# Nanobody substitutions against a STAS domain-containing protein

The target is a STAS domain-containing protein: MVTKKISNDEAFTIERHGDVTVITATPALEKLSFRLEEQAADLILEPIRRQDAPLIVFDLSRVNYFGSMFLALLIRTWKLATASGGSMAISGVTARTRELLRVTSLDIVWPIYDTRSEAVAALELD

The starting nanobody, numbered sequentially along its chain: DVQLQESGGGLVQAGGSLRLSCAASGSLLSFFLVGWWRQAPGKEREFVARINNVGRTYLADSVKGRFTISIDSAENTLALQMNRLKPEDTAVYYCFAIDRGNYWGQGTQVTVSS

A model of the two together, with the target as the first chain:
């Protein structure tokens, strides 16, 4: 069995929309292993650490489900963003990922939008 | 449905202070972001300050060191303490809150005379 290495192009895309940073997850993260979690965290968290009070949209439209390691990554990203005065929203959830966020009560902590465009507009206060 | 109501605006001389308040119909601590924007005559709305849902604040560069934002959880009010006011601070100040939607108050006028 070959362990696939995660890179920026394979795991996440990162875009800026004004003051909002959009992170789009790929299906590679649905089964994130312990070893790959640290690589993914470095790819996401390093750019966010350089921003003051970052406003993050984490777009989940390309994933149908995710395990505990990816959920931990979302929590780490949220804690990093909020510690400096920023925030994180979720967009594009499927029925399965919405239910996962509901049963873990993270839908109370993270605002959830149907689309990335709606989430960006809300956080830009437009 | 969330309702926001600003108060505390008025006329003040340059160098003076004002304290704005925003009352909300729901718990302010339950919003993801709450804060203040302002709009001067003939200008676009300008961000002033916000507090996120873990209590961290962020202020625009133009008001850092002069303005302070806080939540009084006992009174369920969002406050903006404005010190060392300048004529450039003259604007209508709007309270905002973000939940699953965006909510805005009706605004309160702040006028800073020279």
């Amino acid at each position: 069995m070959v362990t696939k290495k995660i890179s920026n192009d394979e795991a996440f895309t990162i875009e800026r929309h004004g003051d909002v940073t959009v992170i789009t997850a790929t299906p590679a993260l649905e089964k994130l292993s312990f070893r790959l979690e640290e690589q993914a965290a470095d790819l996401i968290l390093e750019p966010i650490r350089r921003q003051d009070a970052p406003l993050i949209v984490f777009d989940l439209s390309r994933v149908n489900y995710f395990g505990s390691m990816f959920l931990a990554l979302l929590i780490r990203t949220w804690k990093l963003a909020t510690a400096s005065g920023g925030s994180m929203a979720i967009s594009g959830v499927t029925a399965r990922t919405r239910e996962l966020l509901r049963v873990t009560s993270l839908d109370i902590v993270w605002p959830i939008y149907d689309t990335r465009s709606e989430a960006v507009a809300a956080l830009e206060l437009d | 449905d969330v309702q926001l109501q600003e108060s505390g605006g008025g006329l003040v001389q340059a160098g003076g202070s004002l304290r704005l308040s925003c009352a909300a119909s729901g718990s302010l601590l339950s919003f993801f972001l709450v804060g203040w924007w302002r709009q001067a005559p003939g200008k676009e709305r300008e961000f002033v300050a916000r507090i996120n849902n873990v209590g961290r604040t962020y202020l625009a560069d133009s008001v850092k060191g002069r303005f302070t934002i806080s939540i009084d959880s006992a009174e369920n009010t969002l406050a903006l303490q404005m010190n060392r006011l300048k004529p450039e601070d003259t604007a209508v100040y709007y309270c905002f809150a973000i939940d699953r939607g965006n909510y805005w108050g009706q605004g309160t006028q702040v006028t800073v005379s020279s």

Every structure and binding outcome here was predicted by computer, and none was measured experimentally.

## The loops of the binding face

The first mutant was N52D in CDR2, where Asn52 hydrogen-bonded to the backbone of target Thr82 and Gly86 and lay against Gly85. It was a far poorer predicted binder, with no reliable placement on the target. Aspartate has nearly the same shape but cannot donate hydrogen bonds, so it probably faced backbone carbonyls with an unsatisfied charge.

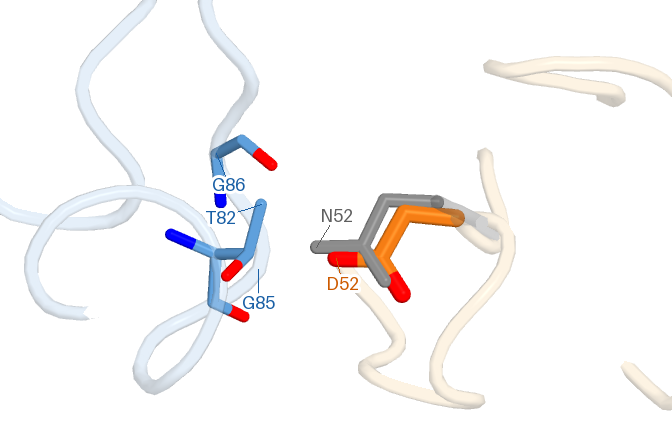
N52D overlaid on the template's pose, with the old side chain gray, the new one orange and target Thr82, Gly85 and Gly86 blue. These views use one predicted model apiece and draw its polar contacts as dashes; only those that persist from model to model count as bonds in the text.

T57L changed a CDR2 threonine that only grazed target Gly85. The result was a poorer predicted binder whose position was uncertain. So faint an original contact does not explain the loss.

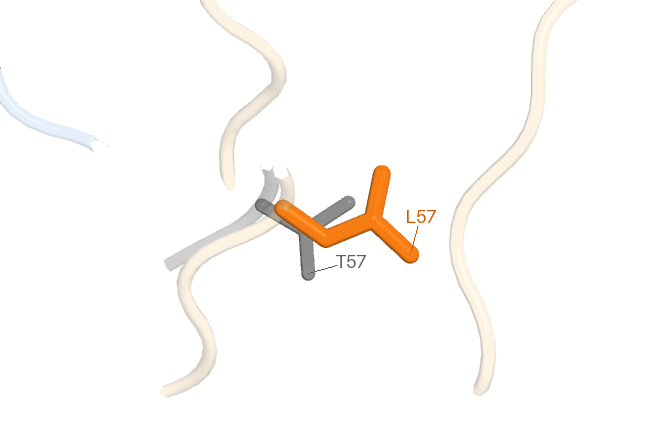
T57L, with no target residue near enough to draw.

In CDR3, I98Q replaced an isoleucine lightly touching target Tyr113, Ala122 and Leu125. This mutant came out a much poorer predicted binder and found no convincing pose. A polar amide may have been ill suited to these largely hydrophobic surroundings.

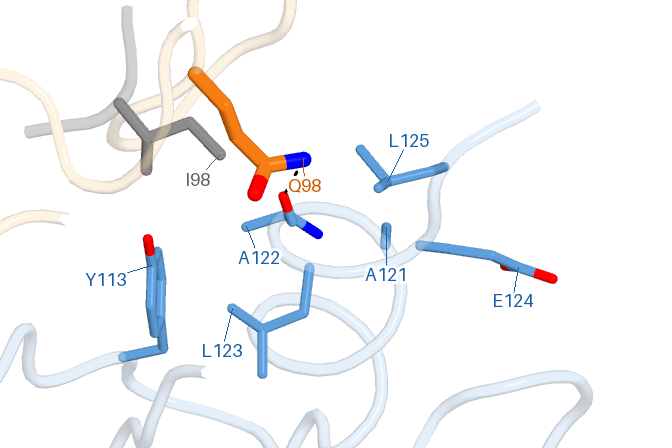
I98Q beside target Tyr113 and the stretch from Ala121 to Leu125.

R56N returned to CDR2, where Arg56 rested against target Ala83 and hydrogen-bonded to its backbone. It gave a better predicted binder and became the template. Asn56 bonded to the backbone of target Thr82 instead, suggesting that a short polar side chain fitted the end of this helix better than a long, flexible one.

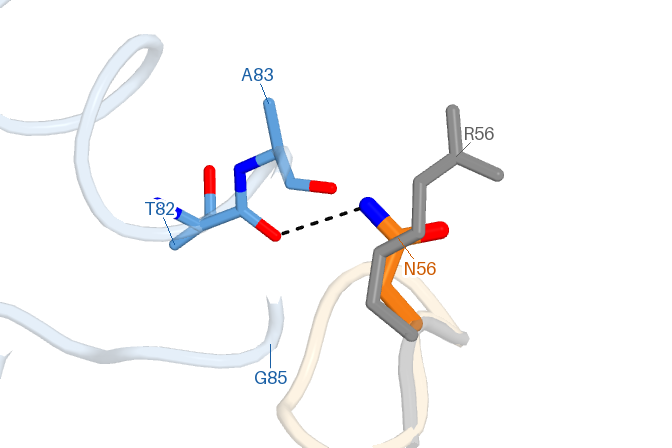
R56N with target Thr82, Ala83 and Gly85.

Next came L28F/T57L. Leu28 in CDR1 had no lasting target contact, while Thr57 brushed target Ser84 and Gly85. The pair made a better predicted binder, and both were carried forward. Neither position gained contacts, although the backbone of binder Arg100 now hydrogen-bonded to target Tyr113. The cause was unclear, and neither substitution can take sole credit, since T57L had been unfavorable alone in the starting design.

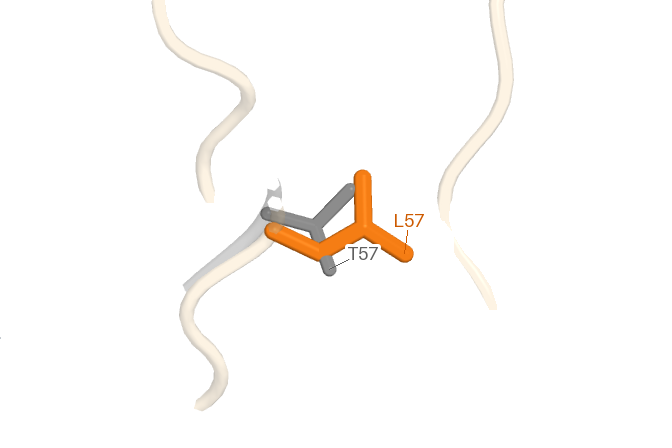
The T57L site of L28F/T57L, with no target residue within drawing range.

## CDR3 and the target's C-terminal region

R100F altered the arginine whose backbone had just bonded to target Tyr113. A far poorer predicted binder resulted, without a dependable pose. Phenylalanine retains the same backbone groups, so the problem more likely lay in exchanging a flexible, charged side chain for a rigid ring.

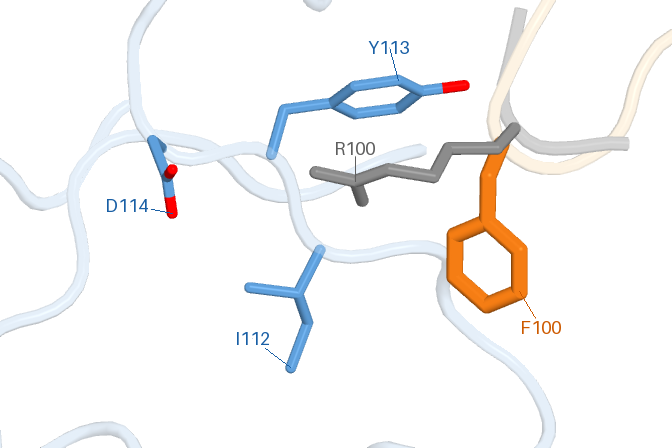
R100F superimposed on the template's pose near target Ile112, Tyr113 and Asp114.

F96V shrank a residue at the base of CDR3 that leaned on target Leu125. This was a better predicted binder, and it became the template. Val96 kept the Leu125 contact, and its smaller size may have let the target's tail settle closer. In this template, binder Arg100 and Asn102 also had more extensive polar contacts than at the start.

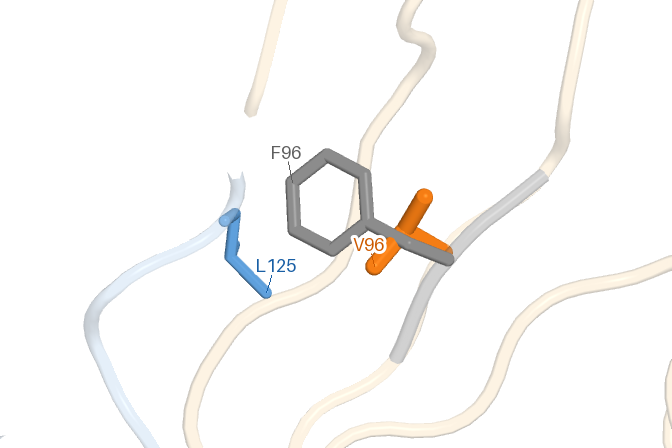
F96V next to target Leu125.

## Hydrophobic contacts in CDR2 and CDR1

V54G removed the CDR2 side chain that nestled against Trp78 and Thr82 on a target helix. The mutant proved a much poorer predicted binder. Gly54 made no steady contact, and binder Phe32, Asn52 and Asn56 lost interactions with target Ala89, Gly85 and Thr82, respectively. Valine probably both covered a hydrophobic patch and steadied the loop.

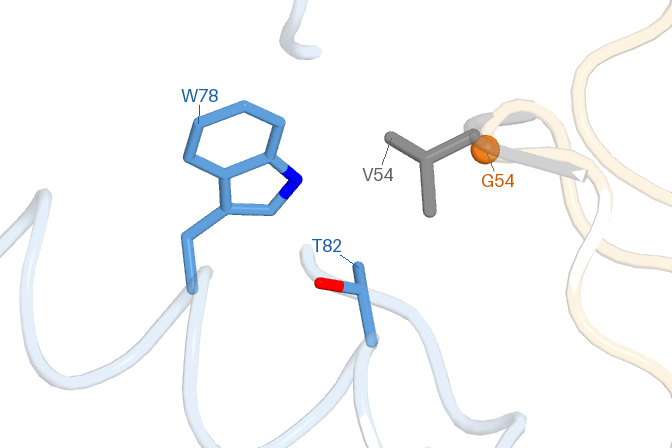
V54G facing target Trp78 and Thr82.

In CDR1, F32L replaced a ring that spanned target Ser87, Met88, Ala89, Pro111 and Leu123. It was a comparable predicted binder, and the template kept Phe32. Leu32 reached only Ser87 and Pro111, while the backbone of binder Asp99 gained a hydrogen bond to target Tyr113. A fairly large aliphatic side chain apparently sufficed.

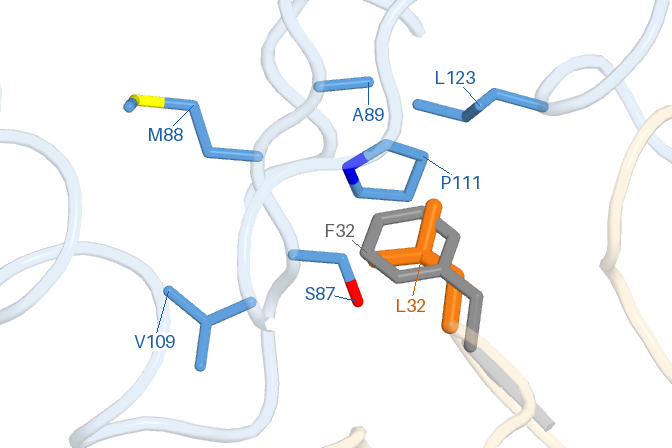
F32L among target Ser87, Met88, Ala89, Val109, Pro111 and Leu123.

## Polar side chains of CDR3

Asn102, changed in N102L, hydrogen-bonded to the backbone of target Ala121 and Ala122 and touched Leu125. The substitution produced a far poorer predicted binder that could not be placed with confidence. Leucine is similar in size but has no donor group, which likely left carbonyls at the end of that helix without a partner.

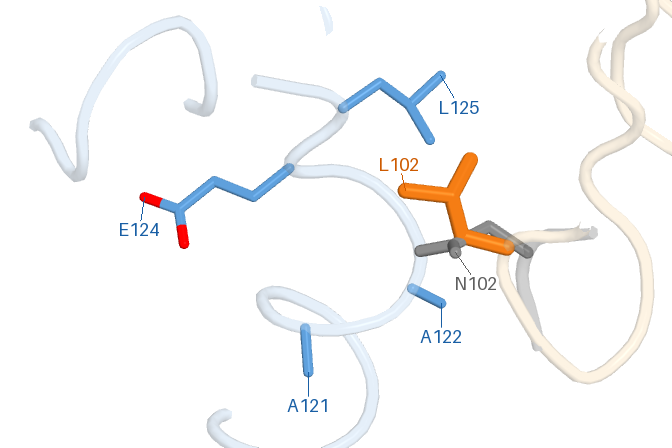
N102L overlaid on the template's pose by target Ala121, Ala122, Glu124 and Leu125.

L57T/R100E changed two loops at once. Leu57 skimmed target Ser84 and Gly85. Arg100 bonded to the backbone of target Ile112, lay along Tyr113 while bonding to it through its own backbone, and formed a salt bridge with Glu118. Together the substitutions gave a much poorer predicted binder with no trustworthy pose. Repulsion from target Glu118 and nearby Asp114 is plausible, but the two changes were not separated.

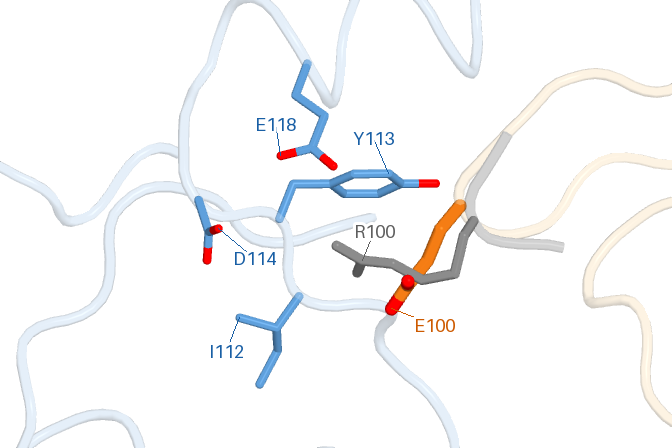
R100E from L57T/R100E, set on the template's pose near target Ile112, Tyr113, Asp114 and Glu118.

R100G deleted that same side chain, which reached target Ile112, Tyr113 and Glu118. It too was a far poorer predicted binder, and its placement was unresolved. The backbone bond was presumably not enough alone, and glycine may also have loosened CDR3.

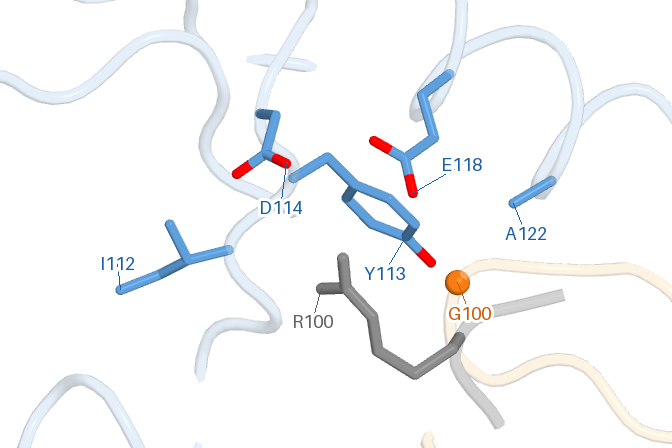
R100G superimposed on the template's pose with target Ile112, Tyr113, Asp114, Glu118 and Ala122.

R100K offered target Ile112, Tyr113 and Glu118 a lysine in place of the arginine. The mutant was an equivalent predicted binder, and Arg100 stayed. Lys100 preserved the Ile112 and Tyr113 interactions but not the salt bridge. That particular ion pair therefore seemed dispensable, provided the side chain remained long, positive and able to donate a hydrogen bond.

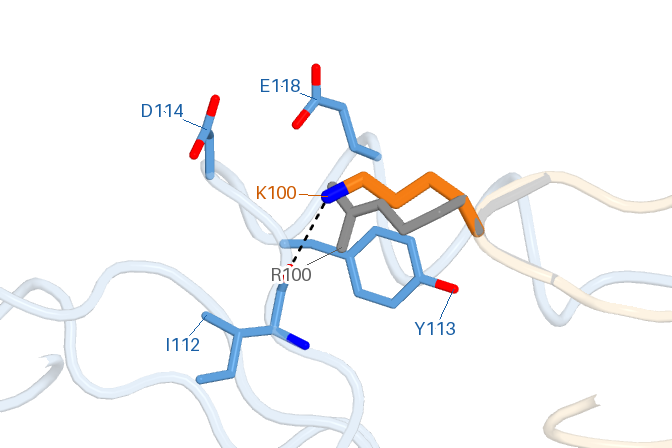
R100K with target Ile112, Tyr113, Asp114 and Glu118.

## Across the three CDRs

R50L targeted a CDR2 arginine that hydrogen-bonded to the backbone of target Ala53 and pressed against Leu55. This made a much poorer predicted binder, lacking a credible pose. Leucine could offer hydrophobic contact, but probably missed both the reach and the donor group needed here.

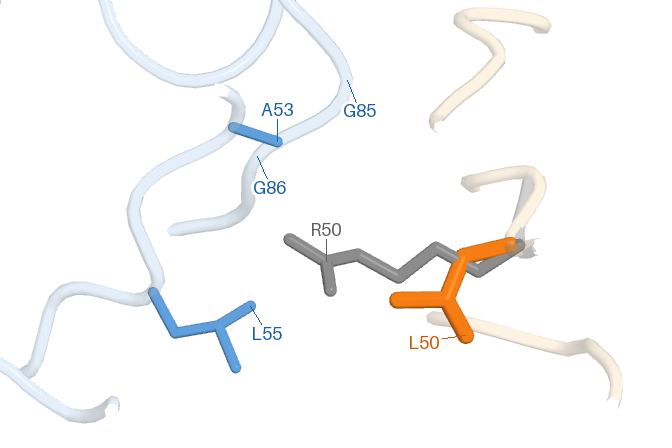
R50L laid over the template's pose near target Ala53, Leu55, Gly85 and Gly86.

F32V revisited the ring covering target Ser87 through Ala89, Pro111 and Leu123. The outcome was a poorer predicted binder. Val32 touched only Pro111. Binder Leu33 picked up target Ser87, and the backbone bond to target Tyr113 shifted from binder Arg100 to Asp99. Unlike leucine, valine was apparently too short to bridge this patch.

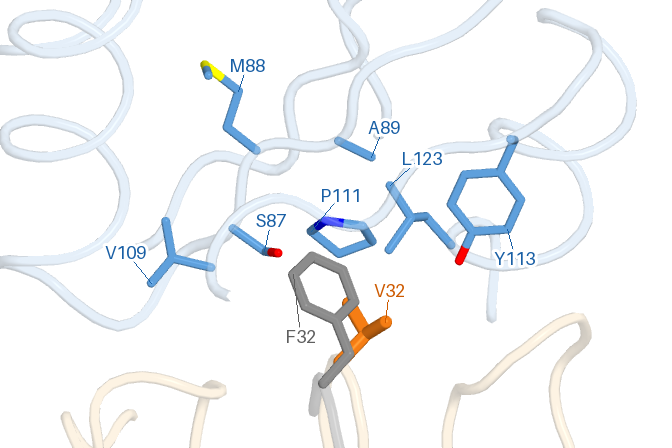
F32V amid target Ser87, Met88, Ala89, Val109, Pro111, Tyr113 and Leu123.

V54D put a carboxylate where valine met target Trp78 and Thr82. It was a far poorer predicted binder, with no settled binding mode. Burying a charge there was probably costly, and along with V54G this pointed to a need for nonpolar bulk.

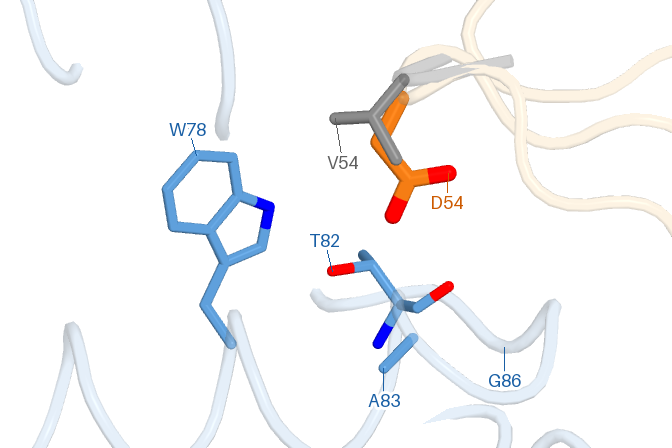
V54D overlaid on the template's pose beside target Trp78, Thr82, Ala83 and Gly86.

R100E/G101Q changed the arginine engaging target Ile112, Tyr113 and Glu118, along with a glycine that just reached target Ala122. The combination yielded a much poorer predicted binder and no reliable pose. Charge reversal again fitted the result, though losing glycine's flexibility could also have contributed.

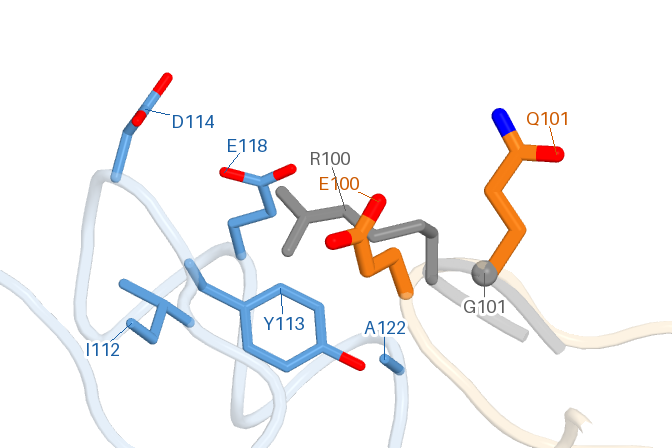
R100E/G101Q set on the template's pose with target Ile112, Tyr113, Asp114, Glu118 and Ala122.

L57V trimmed the leucine that lightly contacted target Ser84 and Gly85. As a predicted binder it was about level with the template, which retained Leu57. Val57 grazed only Gly85, consistent with a position that contributed little direct contact.

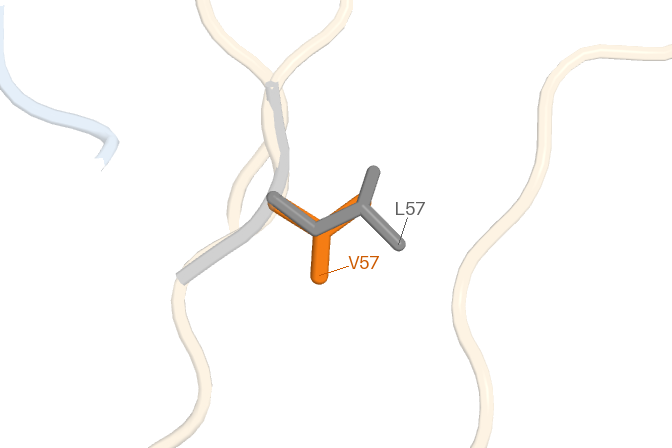
L57V, with no target residue close enough to appear.

N102R lengthened the side chain that bonded to the backbone of target Ala121 and Ala122 and touched Leu125. This was a poorer predicted binder. Arg102 kept those interactions and added a bond to the backbone of target Glu124, while the backbone of binder Asp99 bonded to target Tyr113. However, binder Phe32, Arg50 and Val96 lost contact with target Ala89, Leu55 and Leu125, respectively. The extra bulk may have nudged the partners apart, outweighing the added hydrogen bonds.

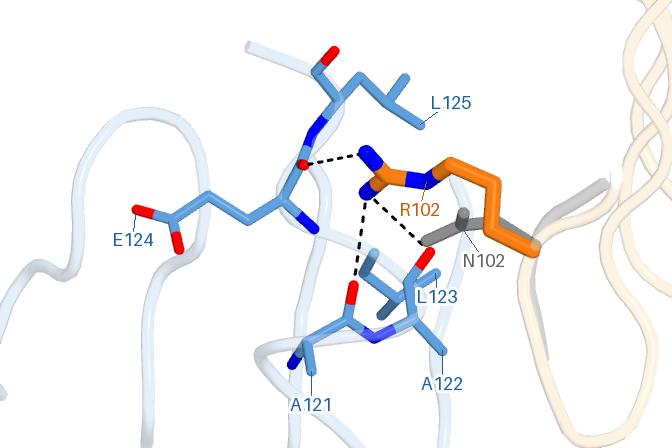
N102R alongside target residues Ala121 through Leu125.

## What this target wants from a binder

The best design carried L28F/R56N/T57L/F96V. It was a far better predicted binder than the starting nanobody, with a confidently modelled interface.

Its sequence: DVQLQESGGGLVQAGGSLRLSCAASGSFLSFFLVGWWRQAPGKEREFVARINNVGNLYLADSVKGRFTISIDSAENTLALQMNRLKPEDTAVYYCVAIDRGNYWGQGTQVTVSS

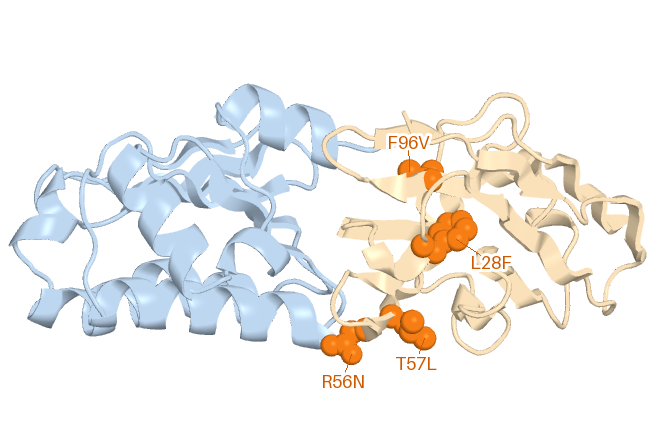
The final complex, with the target pale blue, the binder pale orange and side chains differing from the start as orange spheres.

The predictions favor hydrogen-bond donors that fit the target's exposed backbone. On the binder, that means Arg50 at target Ala53, Asn52 and Asn56 around Thr82, and compact Asn102 at Ala121 and Ala122. Binder position 100 favors arginine or lysine beside target Ile112 and Tyr113.

They also favor nonpolar side chains of the appropriate size: binder Val54 against target Trp78, phenylalanine or leucine at 32 across Ser87 and Pro111, and Val96 with Ile98 at Leu125. The binder's framework Trp37 and Trp104 also met target Leu125, and its Asn53, Tyr58 and Arg45 made further contacts, but none of these was varied. Binder position 57 accepted leucine or valine in the later template, and the role of Phe28 remained unexplained.

The changes to avoid, by these predictions, are acidic residues at binder positions 52, 54 and probably 100, leucine in place of the donors at 50 and 102, and glutamine at 98. Too little side chain at 32, 54 or 100 was also unfavorable, as were phenylalanine at 96 or 100 and arginine at 56 or 102.